The target is a type II toxin-antitoxin system RelE/ParE family toxin from Chitinophagaceae.

Target sequence: MAYRLIILKAAADDTTEAYNYYEDIQPGLGDRFLAELLVRFNEISRHPQYYGFIDEQHIIRDVKLKSFPYLVVYEIESEAVVIYSVHCAYRNPDKRIRK

Starting nanobody, numbered sequentially along the chain: QVQLVESGGGSVQAGGSLRLSCAASGNIFSDYPVGWFRQAPGKEREGVAALYQDRNIYYYADSVKGRFTVSLDNAKNTVYLQMNSLKPEDTALYYCAALKGPGGFLRFYSGGEPYWGQGTQVTVSA

The two are predicted to dock like this:
């Protein structure tokens, strides 16, 4: 059974920023980024336990996009998966965990 | 041509509940994410909650998470916003919108041209 995904505002803002960044480089590149992000969201929704932890309490997980240097940071909460951020891999890792 | 009609607004005391409805003139919600937005006087319009049912993806603004719930009734082509534990800060004109394209949900702050409803007023008194 697939988990319901809940996207936090920070993750939605991250996604918008990344989309605009790639569209500024080349029209259509932002669309490719979104398509790959949605594929990764689908995988997380179906198999959220497949990806490893990034914190000491073993609560927060991440997964990389294949073609873009971005990480999806998330947690499994009861019957849902909460997406905390869509973070560029070259940025400070401490920003991956938000509340 | 798609038309969205909001209803269910009104006046309520703080702590109360309201349920907003957004009825579509066609089967648009299977193809597009749907979102609820609000605008208070003198403020910018902000996203409140959204649902991309085909992908089972939900969005809630931090200020409403845990209090508001978005849901969809496919049989009625109607999306709902259940608003609990209302605060005076929730006072605003509430709009529903269908967010064009598969990525529209994830970029509804800066994305394309959504289909908008006319809005329904919610007033929360102390």
């Amino acid at each position: 059974m697939a988990y319901r995904l809940i996207i936090l505002k920070a993750a939605a803002d991250d996604t918008t920023e990344a989309y605009n960044y790639y569209e500024d480089i080349q029209p259509g590149l932002g669309d490719r980024f979104l398509a790959e992000l949605l594929v990764r969201f689908n995988e997380i929704s179906r198999h959220p336990q497949y990806y490893g932890f990034i914190d000491e309490q073993h609560i927060i997980r991440d997964v990389k996009l294949k073609s873009f240097p971005y990480l999806v940071v998330y947690e499994i909460e009861s019957e849902a998966v909460v997406i905390y951020s869509v973070h560029c891999a070259y940025r400070n890792p401490d920003k991956r965990i938000r509340k | 041509q798609v038309q969205l009609v909001e209803s269910g607004g009104g006046s309520v005391q703080a702590g109360g509940s309201l349920r907003l409805s957004c009825a579509a003139s066609g089967n648009i919600f299977s193809d597009y994410p749907v979102g609820w937005f609000r605008q208070a006087p003198g403020k910018e319009r902000e996203g409140v909650a959204a649902l991309y049912q085909d992908r089972n993806i939900y969005y809630y603004a931090d200020s409403v998470k845990g209090r508001f719930t978005v849901s969809l009734d496919n049989a009625k082509n109607t999306v709902y916003l259940q608003m609990n534990s209302l605060k005076p800060e929730d006072t605003a004109l509430y709009y529903c919108a269908a967010l064009k394209g598969p990525g529209g949900f994830l970029r509804f702050y800066s994305g394309g041209e959504p289909y908008w409803g006319q809005g329904t007023q919610v007033t929360v008194s102390a």

All structures and outcomes here are computed, and none has been measured in an experiment.

The first trial is Y58K, in the binder's CDR2. Tyr58 rests against the target's Arg4, and its backbone hydrogen-bonds to those of target strand residues Leu5 and Ile7. Predicted binding is weaker than for the starting design, and the variant cannot be placed reliably. Lysine removes the ring and brings a positive charge near Arg4, both plausible costs.

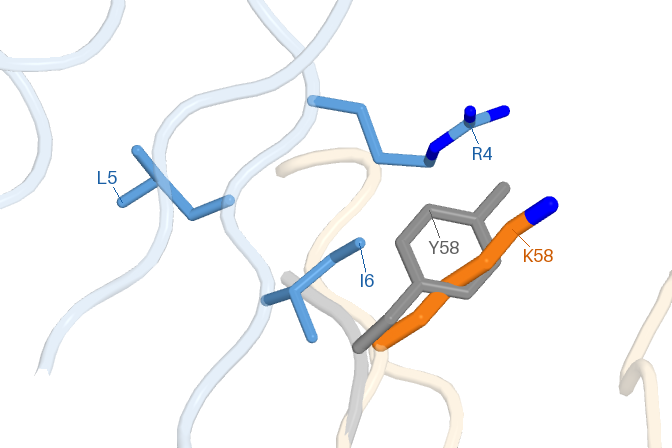
Y58K beside target Arg4, Leu5 and Ile6, with the old side chain gray, the new one orange and target residues blue. Here and below, any dashes link polar atoms that lie close in one sampled model; a bond that most other predictions lack is treated as absent in the text.

L106Q changes a CDR3 leucine that lies against the target's Thr15 and Phe41 and makes a backbone hydrogen bond to Thr16. The mutation is expected to hurt, and no dependable pose emerges. A polar amide is probably a poor partner for the phenylalanine ring.

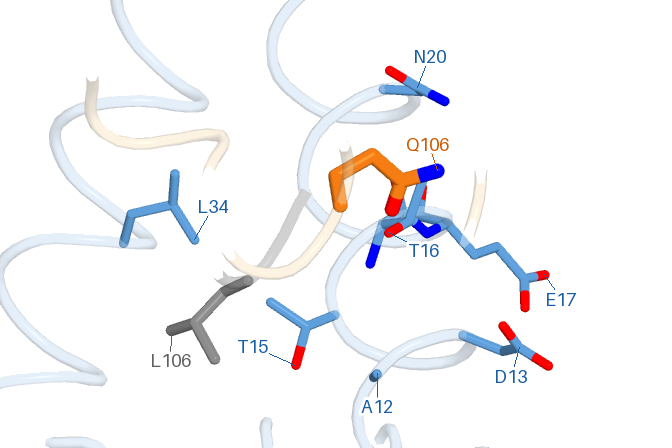
L106Q near target Thr15, Thr16 and Leu34.

N56L returns to CDR2, where Asn56 hydrogen-bonds to the backbone of target Tyr3, touches Arg4 and pairs backbone to backbone with Leu5. Predicted affinity decreases, and the binding mode becomes uncertain. Leucine is similar in size, but its side chain cannot form hydrogen bonds, which may explain the loss.

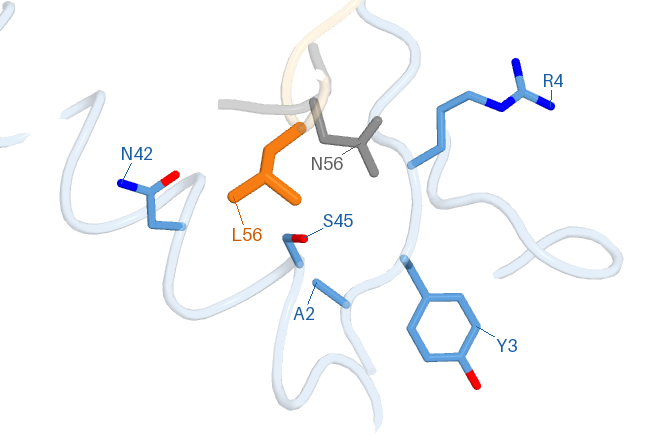
N56L with target Tyr3, Arg4 and Asn42.

Y58F removes only the hydroxyl from the tyrosine lying against target Arg4. The predicted effect is negative, with no trustworthy placement. A ring alone seems insufficient, although the original contacts show no hydrogen bond that would explain a need for the hydroxyl.

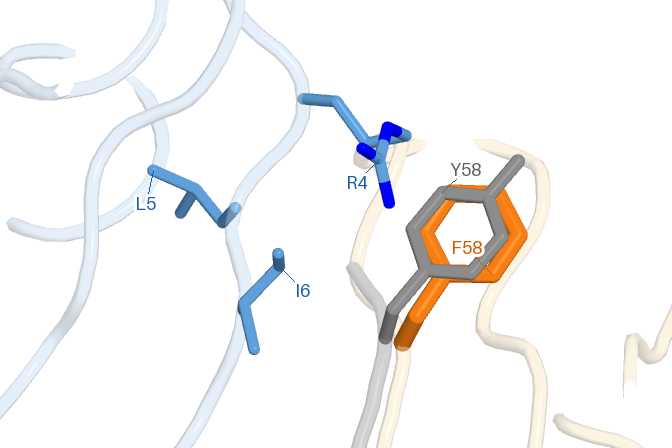
Y58F next to target Arg4, Leu5 and Ile6.

Next comes Y59Q/G103V/L106S. The binder's Tyr59 covers target Leu8, Lys9 and Ala12, Gly103 grazes Leu34, and Leu106 meets Thr15 and Phe41. The variant is inferior by the score, and its pose is unresolved. Lost packing at 59 or 106 could be responsible, as could a stiffer loop without the glycine.

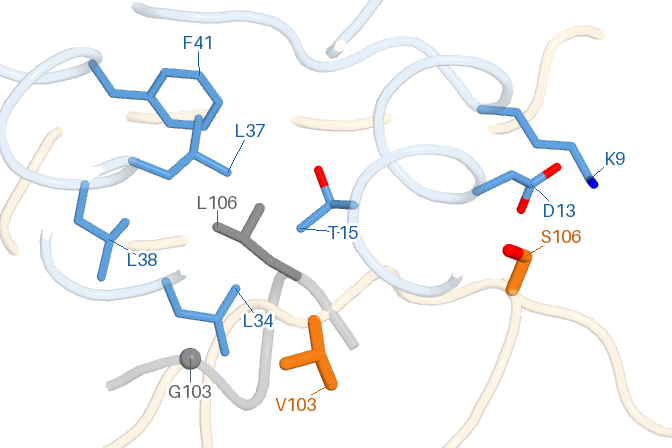
L106S and G103V, with target Thr15, Leu34 and Phe41.

Y58I puts a branched aliphatic side chain in place of the ring beside target Arg4. Predicted binding weakens, and the complex is not modelled with confidence. Isoleucine generally suits strands, so backbone preference alone is unlikely to be what this position needs.

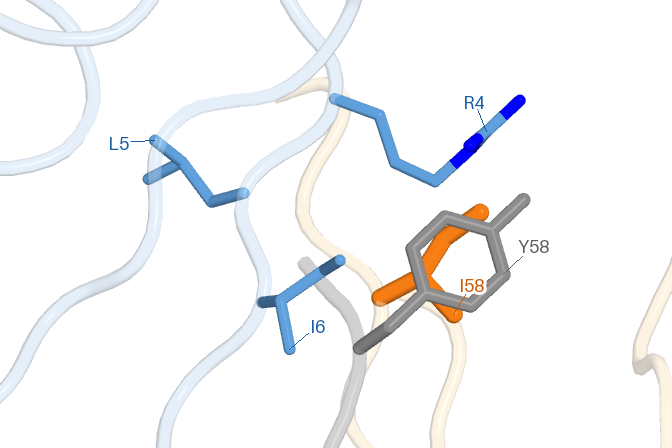
Y58I alongside target Arg4, Leu5 and Ile6.

G103E/F105H alters two CDR3 residues: Gly103, at the edge of target Leu34, and Phe105, which leans on Ile7. Together they are expected to hurt, and they leave no convincing pose. Both add polarity near hydrophobic target residues, though their effects cannot be separated.

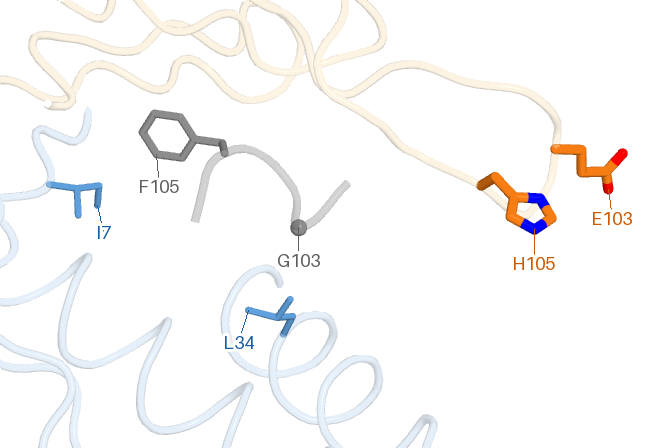
F105H and G103E near target Ile7 and Leu34.

Y58H/Y59D/L106H replaces the binder side chains that contact target Arg4, the Leu8 to Ala12 stretch, and Thr15 and Phe41, respectively. Predicted affinity falls, and the placement is unreliable. Three packing residues become more polar at once, so no single one can be blamed.

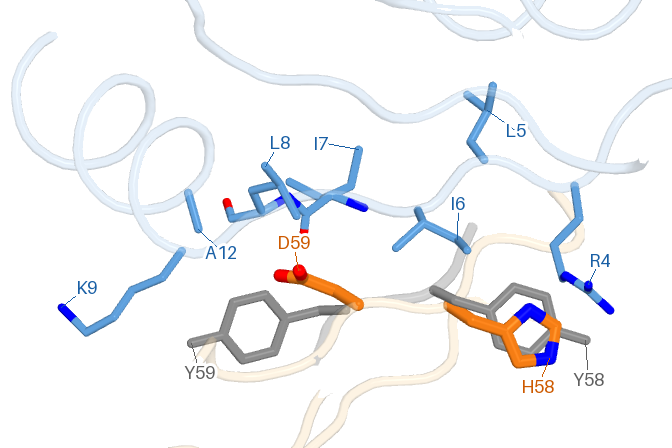
Y59D and Y58H along target Arg4 to Lys9 and Ala12.

Y59K/R107K changes the tyrosine over target Leu8, Lys9 and Ala12, along with the CDR3 arginine lying against Tyr19 and Leu34. The predicted effect is negative, again without a settled pose. The binder's new Lys59 might repel target Lys9, and its Lys107 lacks arginine's flat guanidinium group.

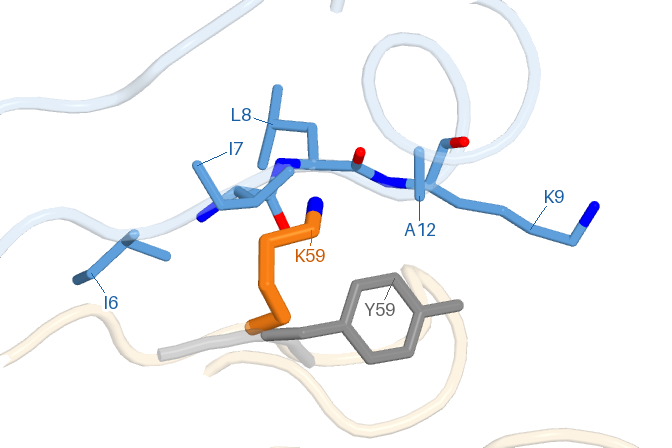
Y59K near target Leu8, Lys9 and Ala12.

R55Y, still made on the starting design, replaces a CDR2 arginine that contacts target Leu38. Predicted binding is stronger, and this variant becomes the running best. Tyr55 keeps the Leu38 contact and also reaches Asn42. An uncharged ring probably covers the leucine better than arginine does.

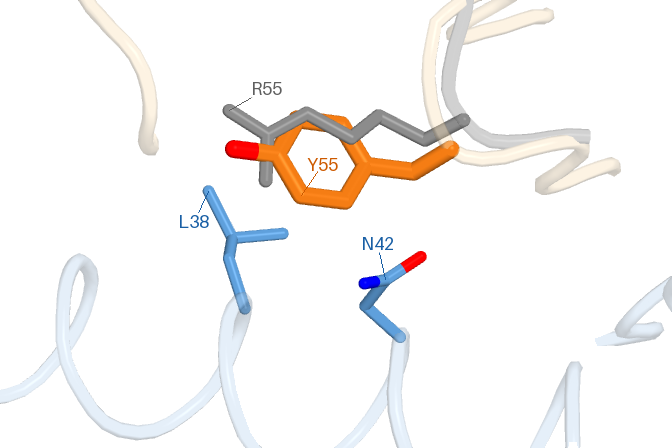
R55Y with target Leu38 and Asn42.

Y55W/N56G/Y58I changes that new tyrosine on target Leu38 and Asn42, plus the two binder residues that pair with the target's strand. The variant is far inferior to the running best by the score, and no reliable pose is found. Y58I was already unfavorable alone and glycine removes the Asn56 side chain, so this says little about tryptophan at 55.

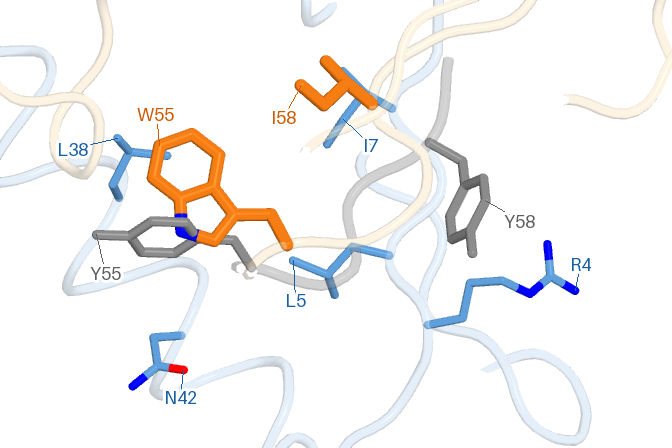
Y55W and Y58I among target Arg4, Leu5, Ile7, Leu38 and Asn42.

N56Y puts a large ring where the binder's asparagine meets target Tyr3, Arg4 and Leu5. Predicted affinity decreases, and the arrangement is left in doubt. Taken with N56L, this suggests that the site wants a compact polar group able to bond to the target's backbone.

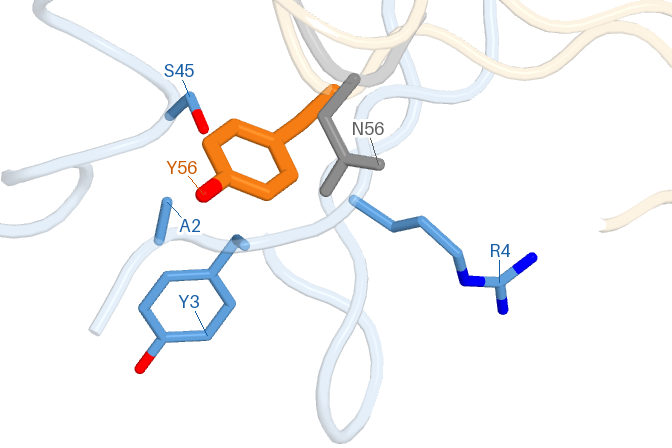
N56Y close to target Ala2, Tyr3, Arg4 and Ser45.

I57L shifts the branch point of a CDR2 side chain nestled against target Leu5, Ile7 and Phe41. It is expected to help and joins R55Y in the running best. Leu57 keeps all three partners, while the binder's Tyr59 gains a contact with Ile7 and its Pro102 gains one with Leu38. Leucine's shape may let the neighboring residues settle closer.

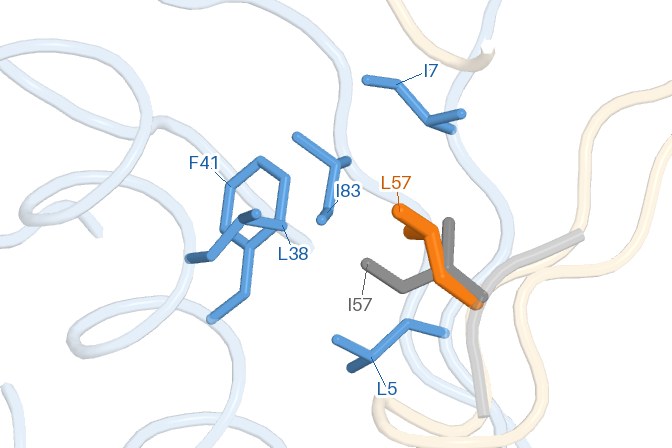
I57L amid target Leu5, Ile7, Leu38, Phe41 and Ile83.

N56E/L57Y alters both the asparagine bonded to target Tyr3 and the leucine against Leu5, Ile7 and Phe41. Predicted binding is much weaker, with no credible pose. Glutamate cannot donate a side-chain hydrogen bond, and tyrosine may be too bulky for the hydrophobic patch. Either could account for the result.

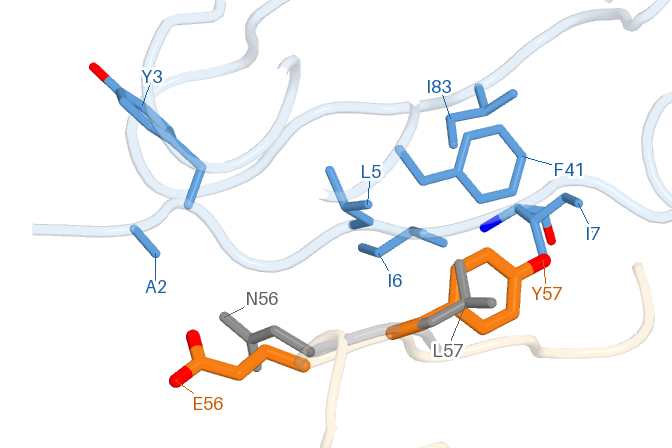
L57Y and N56E near target Tyr3, Leu5, Ile7 and Phe41.

Y52D/Y109L/G112D spans CDR2 and CDR3. The binder's Tyr52 only brushes target Leu38, Tyr109 rests on Lys9, and Gly112 has no lasting contact. The predicted effect is positive, and all three mutations are carried forward. Leu109 lightly touches target Asp13 and Thr16, neither aspartate makes a steady contact, and the binder's Pro102 loses its contact with Leu38. These contacts do not explain the gain, and no one mutation can be credited.

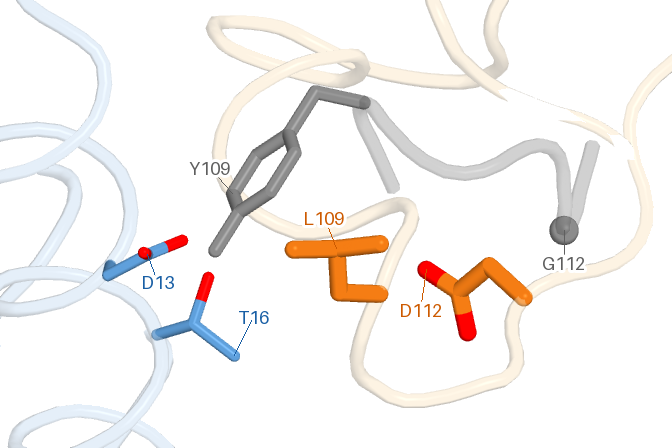
Y109L and G112D, shown with target Asp13 and Thr16.

Y55G removes the binder ring, which at this stage contacts only target Leu38. Predicted affinity decreases sharply, and the nanobody no longer has a well-defined placement. Tyrosine outperforms both arginine and glycine here, which suggests that covering Leu38 matters, though glycine may also loosen the loop.

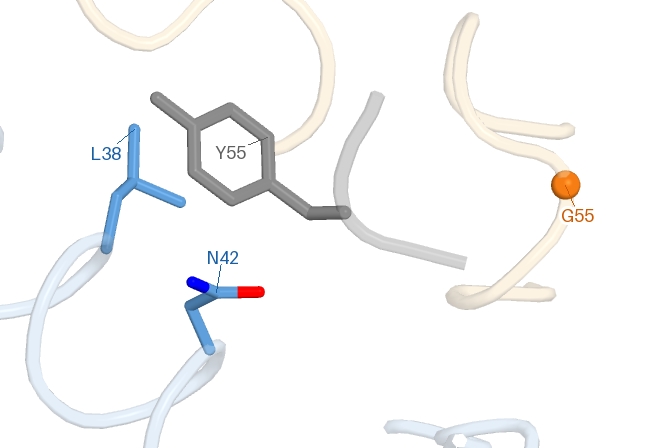
Y55G opposite target Leu38 and Asn42.

G104S adds a small side chain at a CDR3 position with no persistent target contact. Predicted binding is essentially unchanged, and the running best keeps its glycine. Serine makes no steady contact either, consistent with a neutral result.

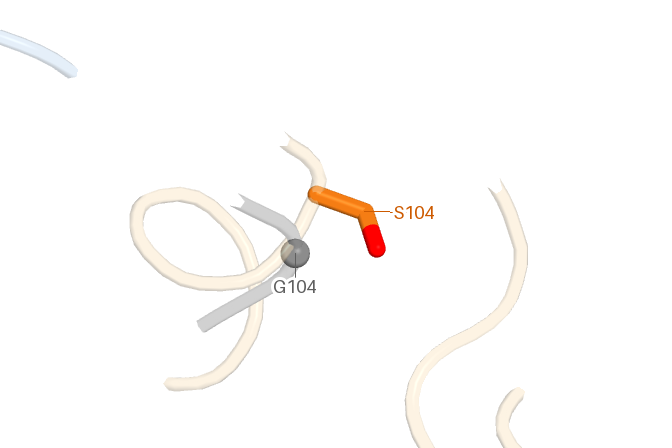
G104S, with no target residue close enough to draw.

L99F/P114I changes two CDR3 residues, neither in regular contact with the target. The pair is superior by the score and enters the running best. The new side chains also stay off the target, so contacts give no explanation. An indirect effect on the loop's shape is possible.

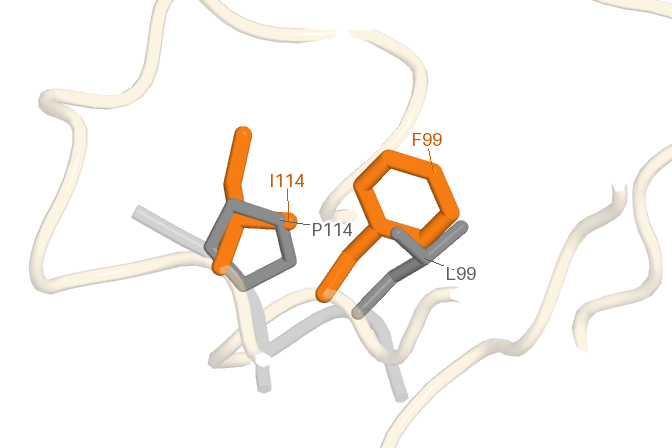
L99F and P114I, with no target residue within drawing range.

R107T shortens the binder side chain that lies against target Tyr19 and Leu34. It is expected to hurt and is not kept. Thr107 still touches Tyr19 but loses Leu34, and the neighboring Leu106 loses Leu34 as well. Arginine's long side chain probably spans both target residues and helps seat the loop.

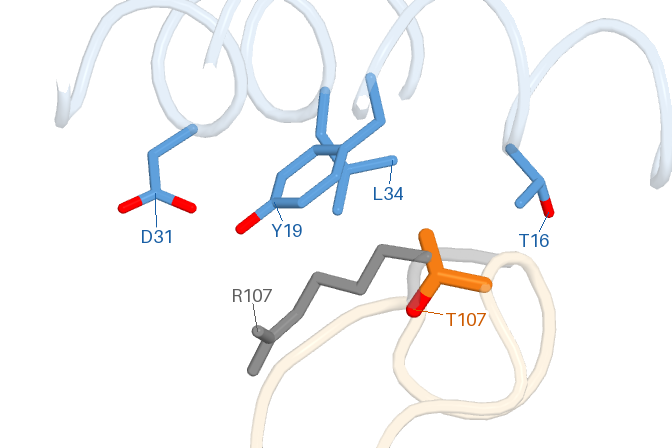
R107T with target Thr16, Tyr19, Asp31 and Leu34.

The best design overall carries Y52D/R55Y/I57L/L99F/Y109L/G112D/P114I. Its predicted binding is far stronger than that of the starting nanobody, and its interface is modelled with confidence.

Final sequence: QVQLVESGGGSVQAGGSLRLSCAASGNIFSDYPVGWFRQAPGKEREGVAALDQDYNLYYYADSVKGRFTVSLDNAKNTVYLQMNSLKPEDTALYYCAAFKGPGGFLRFLSGDEIYWGQGTQVTVSA

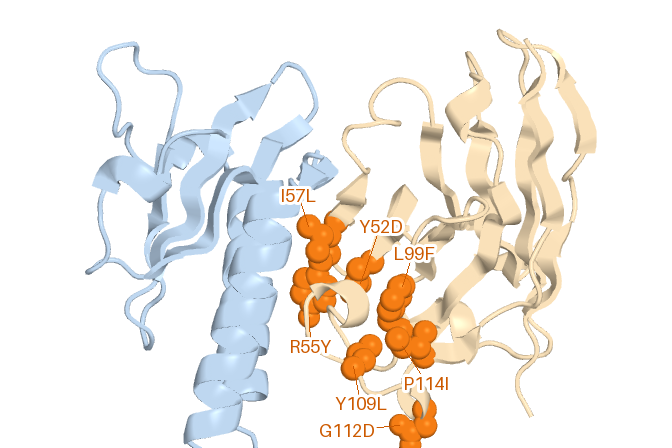
The whole final complex, with the target pale blue, the binder pale orange and side chains that differ from the start as orange spheres.

The predictions favor a binder whose CDR2 pairs with the target's strand at Leu5 and Ile7 while CDR3 lies against its helices. In CDR2, they favor tyrosine at 55 over target Leu38, a compact hydrogen-bonding asparagine at 56 near Tyr3, and leucine at 57 against Leu5, Ile7 and Phe41. Position 58, beside target Arg4, prefers tyrosine even to phenylalanine. The binder's Tyr59 ends up against target Ile7 and Lys9 and also seems worth keeping, although it was only changed alongside other residues.

In CDR3, the predictions favor a hydrophobic leucine at 106, which in the final design contacts target Ala12, Thr15 and Leu34 and hydrogen-bonds to Thr16 through its backbone. They also favor a long arginine at 107 across target Tyr19 and Leu34. Changes outside these core contacts can help, but those gains come in groups and remain unexplained. What to avoid, on these predictions, is replacing Asn56 or Tyr58, stripping the side chain from 55, making 106 polar, or shortening 107.